Researcher: The binder covers a surface of the DUF2591 domain-containing protein made of strands, loops and helical side chains, with hydrophobic patches set among charges.

The target: MSMIESVEVRINDLSGRALDWAVAEADGLMPYPFKGEFLVLDGKTNAPLPKFSTDWAQGGPLRDNYDVGIEPGVPDGIPYAYVPGRDLDGSRGETALIALCRAIVSAKFGGFVKVPAVLVGGVV

The starting 72-residue minibinder: MRRDYRRAVEEHLERVKRLLTPEEFERHKELMEVFVEFLLENLDDEEFDRSLYATMAYLEDNFARMAAVRRQ

Predicted structure:
Amino acid sequence: MSMIESVEVRINDLSGRALDWAVAEADGLMPYPFKGEFLVLDGKTNAPLPKFSTDWAQGGPLRDNYDVGIEPGVPDGIPYAYVPGRDLDGSRGETALIALCRAIVSAKFGGFVKVPAVLVGGVV
Amino acid sequence: MRRDYRRAVEEHLERVKRLLTPEEFERHKELMEVFVEFLLENLDDEEFDRSLYATMAYLEDNFARMAAVRRQ
């Protein structure tokens, strides 16, 4: 499978680096493949694709940037998150960060997004 | 295919201009200029074509999704 090929993925199935890629696009960073890696371009700066969905220090600021509501789903639910003022019902995730990231992507792109196919099988 | 990439980038920009706000478009246009220059400096011709065209395709699809959400 080529690193450059893309697949359409349901937001609720996004995790790992594919989710991080989608968040970068939603946040206005330009993610792209480069020599076996994935970088983001922000203005004139290239950097590794951030770990938005697995590193609270990198993903946590998105809560305030997008005014995301986060619910614990108590007592039998799973964490979910939503962007206020949208017609979206919110997004669920195994963690609050995953739910947060999915909610932002969903608010921007709807129920589906295209991501590099090679990222769909990844966890990290 | 350096001549082809300039036309392809121009066509990409024309397509996405209709999908983005003026501020988003100007930001994207600046990002594309930096991006293309970076790729030219660092990739061979085959790598360049693959990265450039794949990236433009991802962006167009997702910008179209974004525009559709805004119409709702």

Modeller: Every structure and outcome here is predicted, and none is measured. The binder engages mainly through helices 2 and 3, and each step is compared with the best design so far.

Researcher: The first step makes two helix 3 edits, Ala54 to Gly and Val69 to Ala. The old residues touch target Ile4 and Phe109, respectively. Would the variant be preferred?

Modeller: Yes, it is predicted to bind better, and both edits carry forward. Gly54 only grazes the target's N-terminus, while Ala69 still meets Phe109. This step alone cannot divide the credit.

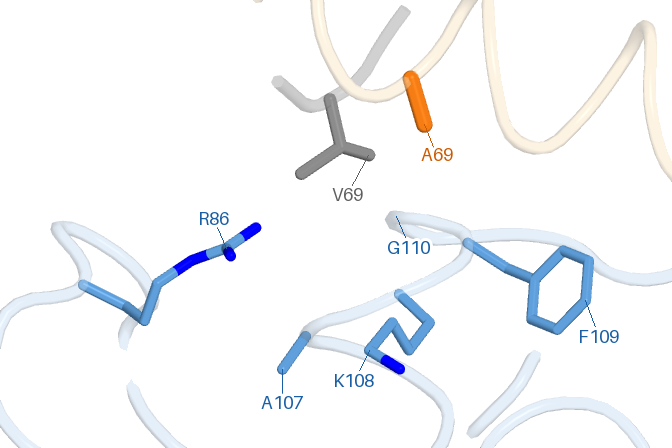
Val69 to Ala near target Lys108 and Phe109, with the old side chain gray, the new one orange and target residues blue. Only one of the repeated predictions is pictured each time, with dashes for its possible hydrogen bonds; some don't hold up in repeat predictions, and the text doesn't count them.

Researcher: In helix 2, Phe38 rests against target Tyr32, Phe34 and Leu39. What's the likely effect of Phe38 to Ile?

Modeller: A predicted gain in binding, so it stays. Ile38 meets target Leu41 instead, and binder Tyr58 gains contacts. A smaller hydrophobic group may let the helices settle differently.

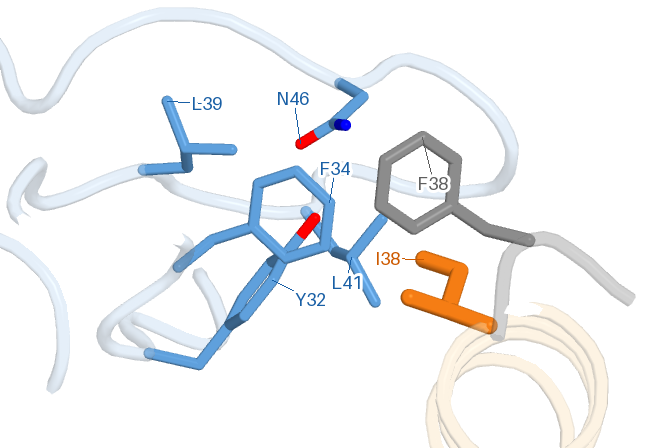
Phe38 to Ile among target Tyr32, Phe34 and Leu41.

Researcher: Ala69 touches target Phe109. True or false: Ala69 to Val would outperform the best design so far.

Modeller: False, it is expected to underperform. Valine also reaches Phe109, so the contacts offer little explanation, but this reversal suggests Ala69 contributes to the first step's gain.

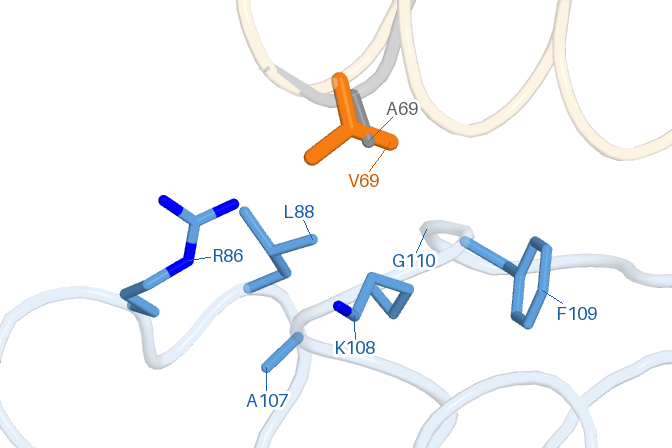
Ala69 to Val near target Lys108 and Phe109.

Researcher: Val34, in helix 2, lies against target Leu41 and Lys44. Characterise the outcome of Val34 to Glu.

Modeller: Predicted binding is unchanged, so valine stays. Glutamate keeps both contacts but forms no salt bridge with the lysine.

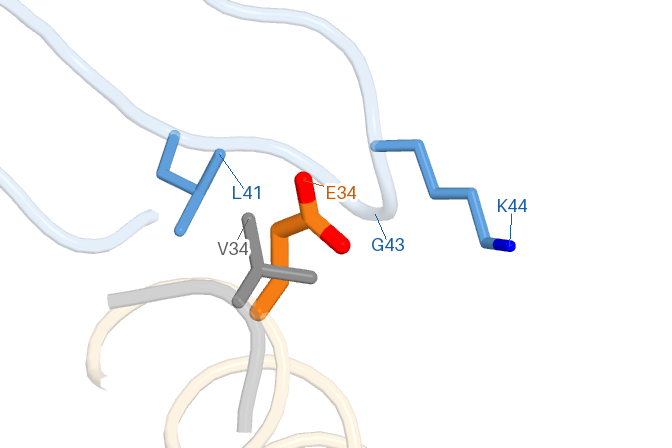
Val34 to Glu beside target Leu41 and Lys44.

Researcher: Pro22, also in helix 2, has no lasting target contact. Does Pro22 to Glu make the binder stick better?

Modeller: No, modelled binding stays roughly level, and proline remains. Glutamate finds no partner either, probably being too far from the interface.

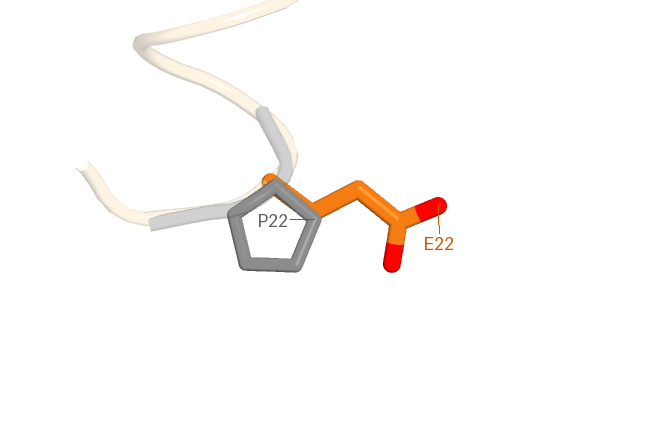
Pro22 to Glu, with no target residue near enough to draw.

Researcher: Asn62, in helix 3, hydrogen-bonds to target Glu25 and the Lys114 backbone, and touches Phe109. Does Asn62 to Glu weaken binding?

Modeller: Yes, in the prediction it does. The backbone bond survives, but an acid replaces the hydrogen-bond donor beside Glu25, and the like charges probably repel.

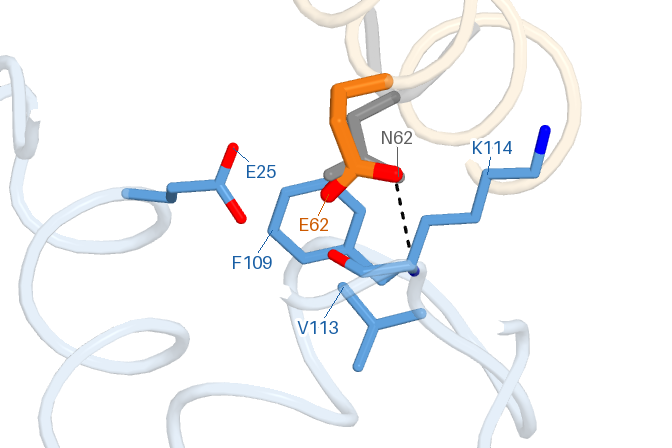
Asn62 to Glu near target Glu25, Phe109 and Lys114.

Researcher: Binder Asn42 touches target Phe34, and binder Met66 touches target Phe109. Would Asn42 to Met with Met66 to Leu be preferred?

Modeller: No, the best design so far is predicted to bind far better. The variant cannot be placed reliably on the target, so its contacts are unknown and neither edit can be singled out.

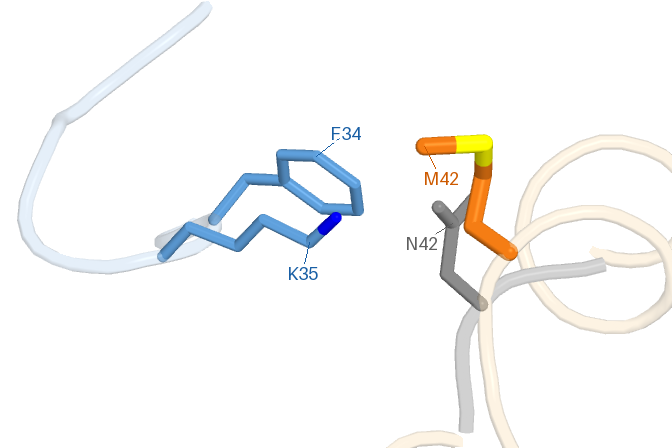
Asn42 to Met beside target Phe34 and Lys35.

Researcher: Tyr58, in helix 3, sits among target Ile4, Ser6, Trp21, Glu25, Lys114 and Val115, hydrogen-bonding to Trp21, Glu25 and the Lys114 backbone. What's the likely effect of Tyr58 to Phe?

Modeller: A loss in computed binding. The ring keeps most neighbours and adds target Pro116, but the hydrogen bonds vanish. Perhaps a ring this bulky needs them to offset covering polar groups.

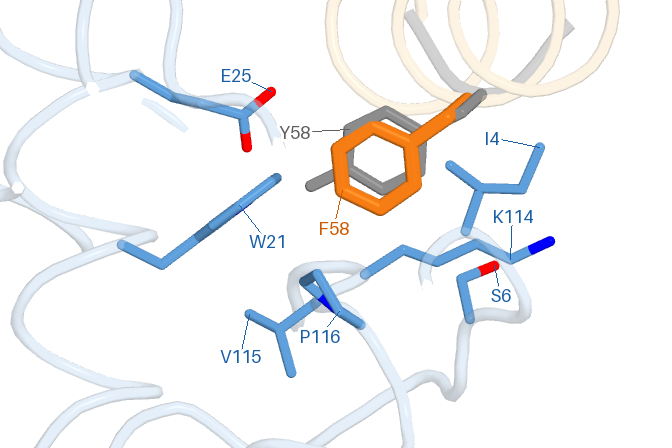
Tyr58 to Phe among target Trp21, Glu25 and Pro116.

Researcher: Ile38 leans on target Leu41. True or false: Ile38 to Asn would outperform the best design so far.

Modeller: False, it is predicted to fall far behind. Asparagine only brushes target Tyr32, Leu41 and Asn46. A polar amide probably suits this largely hydrophobic patch poorly.

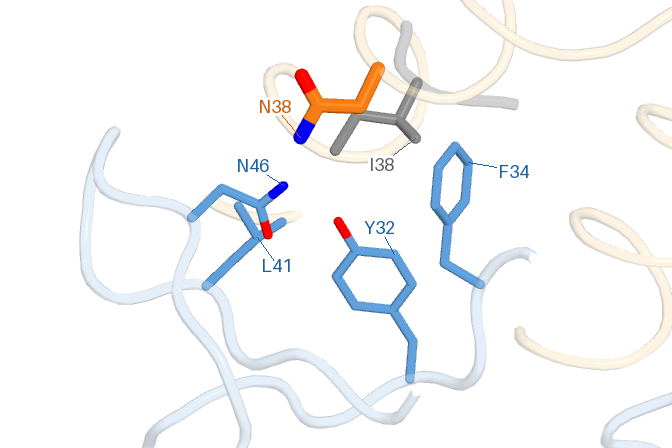
Ile38 to Asn near target Tyr32, Leu41 and Asn46.

Researcher: Back at Asn62, the hydrogen-bond partner of target Glu25, how would you characterise Asn62 to Trp?

Modeller: Greatly impaired binding, by prediction. Tryptophan touches more of the target, including Ala22 and Val113, but loses the bond to Glu25. Its bulk may also shift the binder, since binder Arg27 loses contacts.

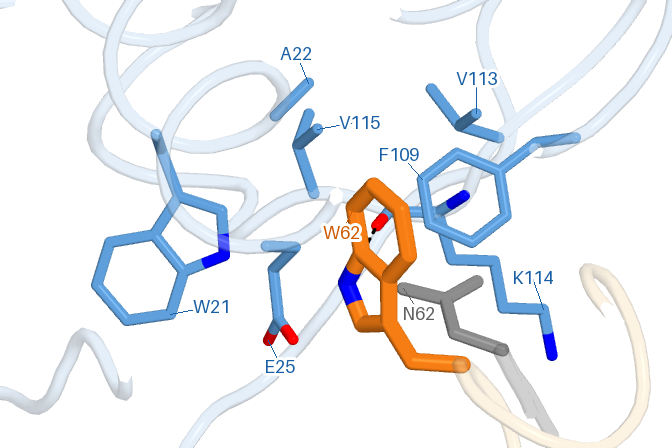
Asn62 to Trp among target Ala22, Glu25 and Val113.

Researcher: Arg65, in helix 3, forms a salt bridge with target Glu8, close to the like charge of target Lys114. Does Arg65 to Lys help the binder stick?

Modeller: No, it makes predicted binding worse. Lysine keeps the bridge and adds target Phe109, Phe112 and Val113. The cost may lie elsewhere, as binder Arg27 and Tyr58 lose hydrogen bonds to target Asp27 and Trp21, respectively.

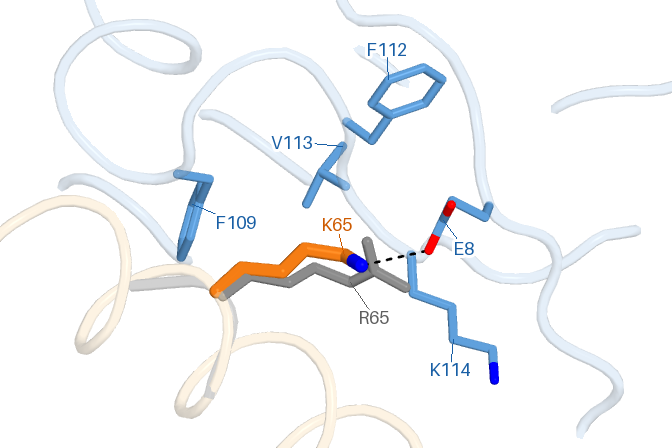
Arg65 to Lys near target Glu8, Phe112 and Lys114.

Researcher: Does Asn62 to Gln weaken binding, given asparagine's bonds to target Glu25 and the Lys114 backbone?

Modeller: No, computed binding looks unaffected, and asparagine stays. Glutamine makes both bonds, which suggests that a neutral amide is what matters here.

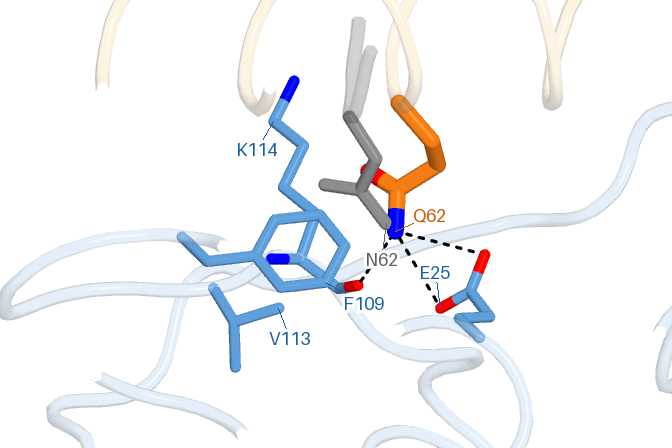
Asn62 to Gln beside target Glu25 and Lys114.

Researcher: In helix 2, Leu31 covers target Met30, Leu41, Asp42 and Gly43, while binder Val34 meets target Leu41 and Lys44. Would Leu31 to Phe with Val34 to Asp be preferred?

Modeller: No, predicted binding is far worse, and no dependable bound arrangement emerges. The ring might crowd the site, and aspartate tends to destabilise helices, but their effects cannot be separated.

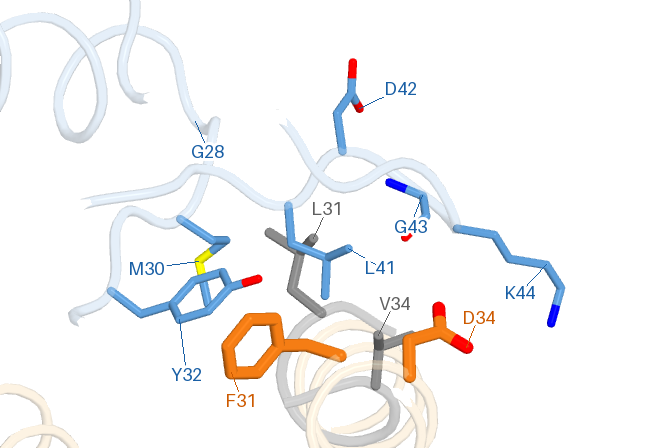
Leu31 to Phe and Val34 to Asp near target Met30, Leu41 and Lys44.

Researcher: Tyr58 occupies the site around target Trp21 and Lys114. What's the likely effect of Tyr58 to Gly?

Modeller: A predicted loss in binding. Glycine holds no stable contact, presumably leaving the site empty, and may also loosen the helix.

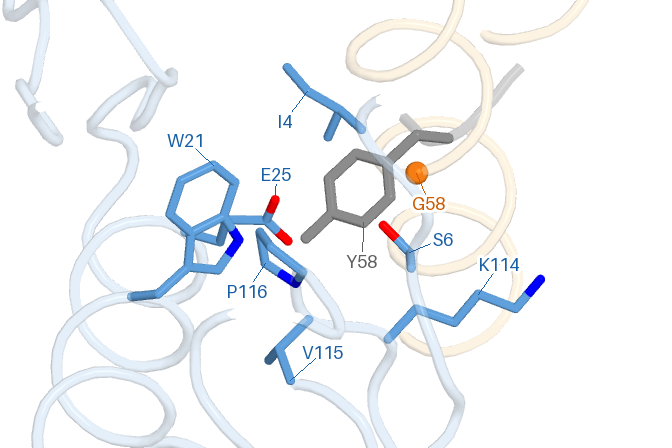
Tyr58 to Gly among target Ser6, Trp21 and Lys114.

Researcher: Arg27, in helix 2, forms a salt bridge with target Asp42 and hydrogen-bonds to the target backbone at Asp27 and Gly28. True or false: Arg27 to Val would come out ahead.

Modeller: False, it is expected to underperform badly. Valine scarcely reaches Gly28, and probably fails because it has neither the length, the charge nor the donors for those interactions.

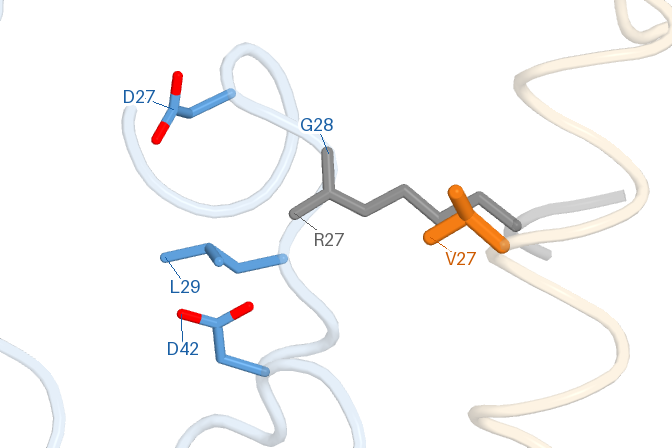
Arg27 to Val near target Asp27, Gly28 and Asp42.

Researcher: Binder Leu43, in a loop, has no persistent target contact, and Met66 touches target Phe109. Characterise Leu43 to Val with Met66 to Tyr.

Modeller: Modelled binding is severely impaired. Val43 reaches target Phe34 and Tyr66 keeps Phe109, but binder Tyr58 loses packing against target Lys114 and Val115. Either edit could be disturbing the fit.

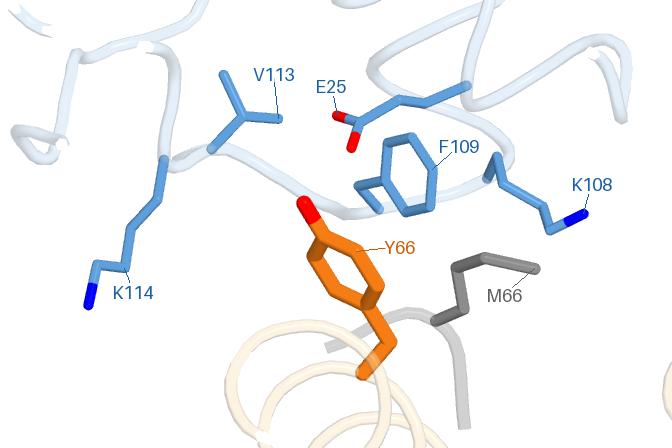
Met66 to Tyr beside target Lys108 and Phe109.

Researcher: Asn42 touches target Phe34, and Arg65 pairs with target Glu8. Do Asn42 to Trp and Arg65 to Tyr together make the binder stick better?

Modeller: No, they make predicted binding much worse, and the binder's placement becomes uncertain. Tyrosine cannot form the salt bridge, though the bulky tryptophan could also be responsible.

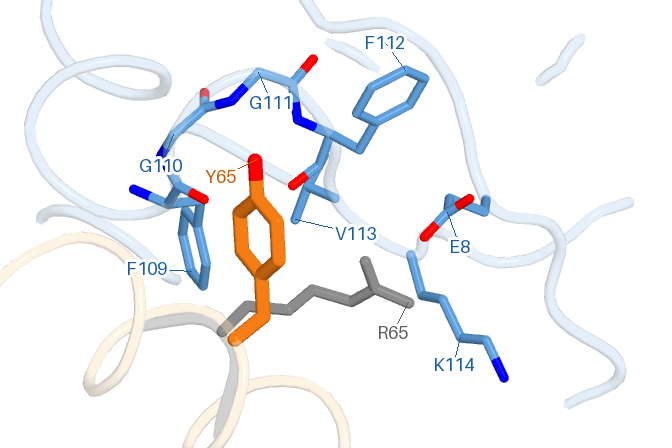
Arg65 to Tyr, overlaid on the earlier design's pose, near target Glu8 and Phe112.

Researcher: Does Tyr58 to Ile weaken binding? It replaces the side chain bonded to target Trp21, Glu25 and the Lys114 backbone.

Modeller: No, it is predicted to strengthen it, and the edit carries forward. Ile58 nestles against target Ser6, Trp21, Lys114 and Pro116 without those bonds, while binder Asn42 and Leu43 gain contacts around target Lys35. A compact branched group may fill the space glycine leaves without the burden of phenylalanine's ring against Glu25.

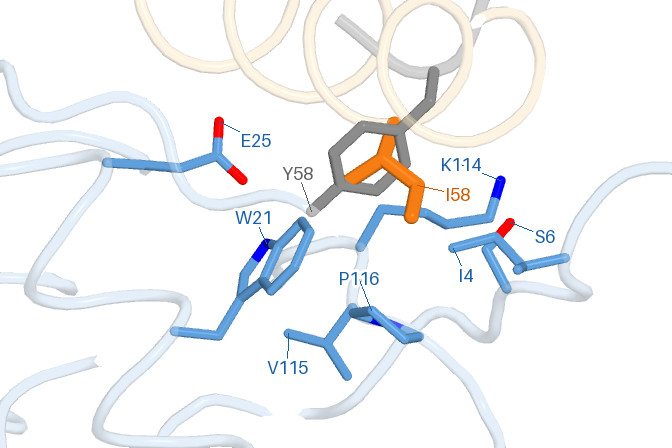
Tyr58 to Ile among target Ser6, Trp21, Lys114 and Pro116.

Researcher: Binder Leu31 still covers target Met30 and Leu41 through Gly43, and binder Leu39 touches target Tyr32. Would Leu31 to Trp with Leu39 to Gly be preferred?

Modeller: No, the best design so far is computed to bind far better. Trp31 trades target Asp42 and Gly43 for Gly28 and Leu29, and Gly39 loses Tyr32. Crowding, lost packing or a looser helix could each contribute.

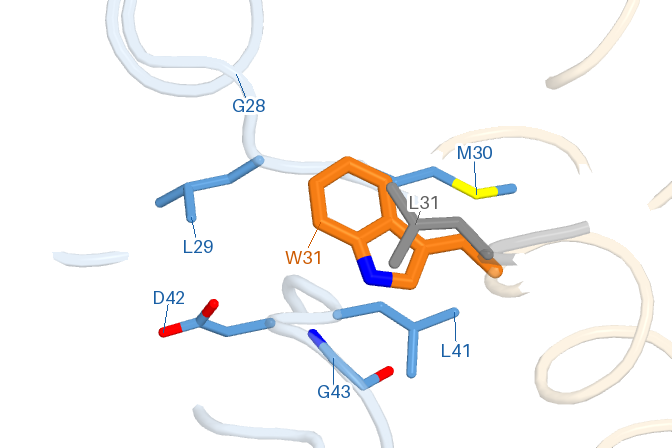
Leu31 to Trp near target Gly28, Met30 and Leu41.

Researcher: Which design ranks highest overall?

Modeller: The one combining Phe38 to Ile, Ala54 to Gly, Tyr58 to Ile and Val69 to Ala. It is predicted to bind far better than the start, with a confidently modelled interface.

Its sequence: MRRDYRRAVEEHLERVKRLLTPEEFERHKELMEVFVEILLENLDDEEFDRSLYGTMAILEDNFARMAAARRQ

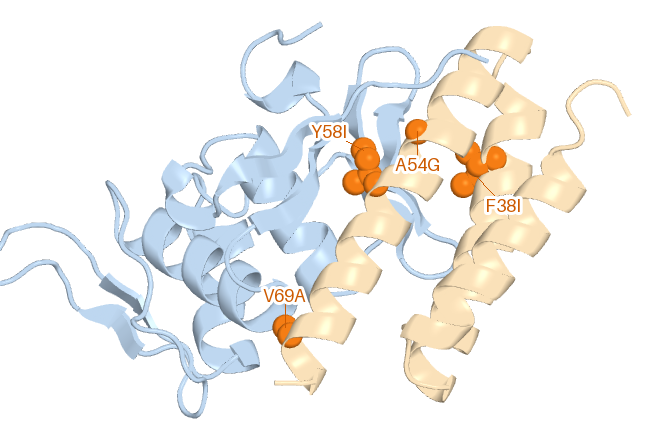
The final complex, with the target pale blue, the binder pale orange and side chains that differ from the start as orange spheres.

Researcher: What does this target want from a binder?

Modeller: On binder helix 2, the predictions favor Arg27 reaching target Asp42, and Leu31, Phe35 and Leu39 covering the patch around target Met30, Tyr32 and Leu41, although those hydrophobic residues are never varied alone. Position 38 prefers isoleucine to a ring or an amide, while positions 22 and 34 tolerate glutamate.

On helix 3, they favor a compact hydrophobic group at 58 against target Trp21, a neutral amide at 62 for target Glu25, arginine at 65 for target Glu8, and alanine over valine at 69. They disfavor valine at 27, phenylalanine or glycine at 58, and an acid or large ring at 62. Matching size and polarity appears to count for more than adding contacts.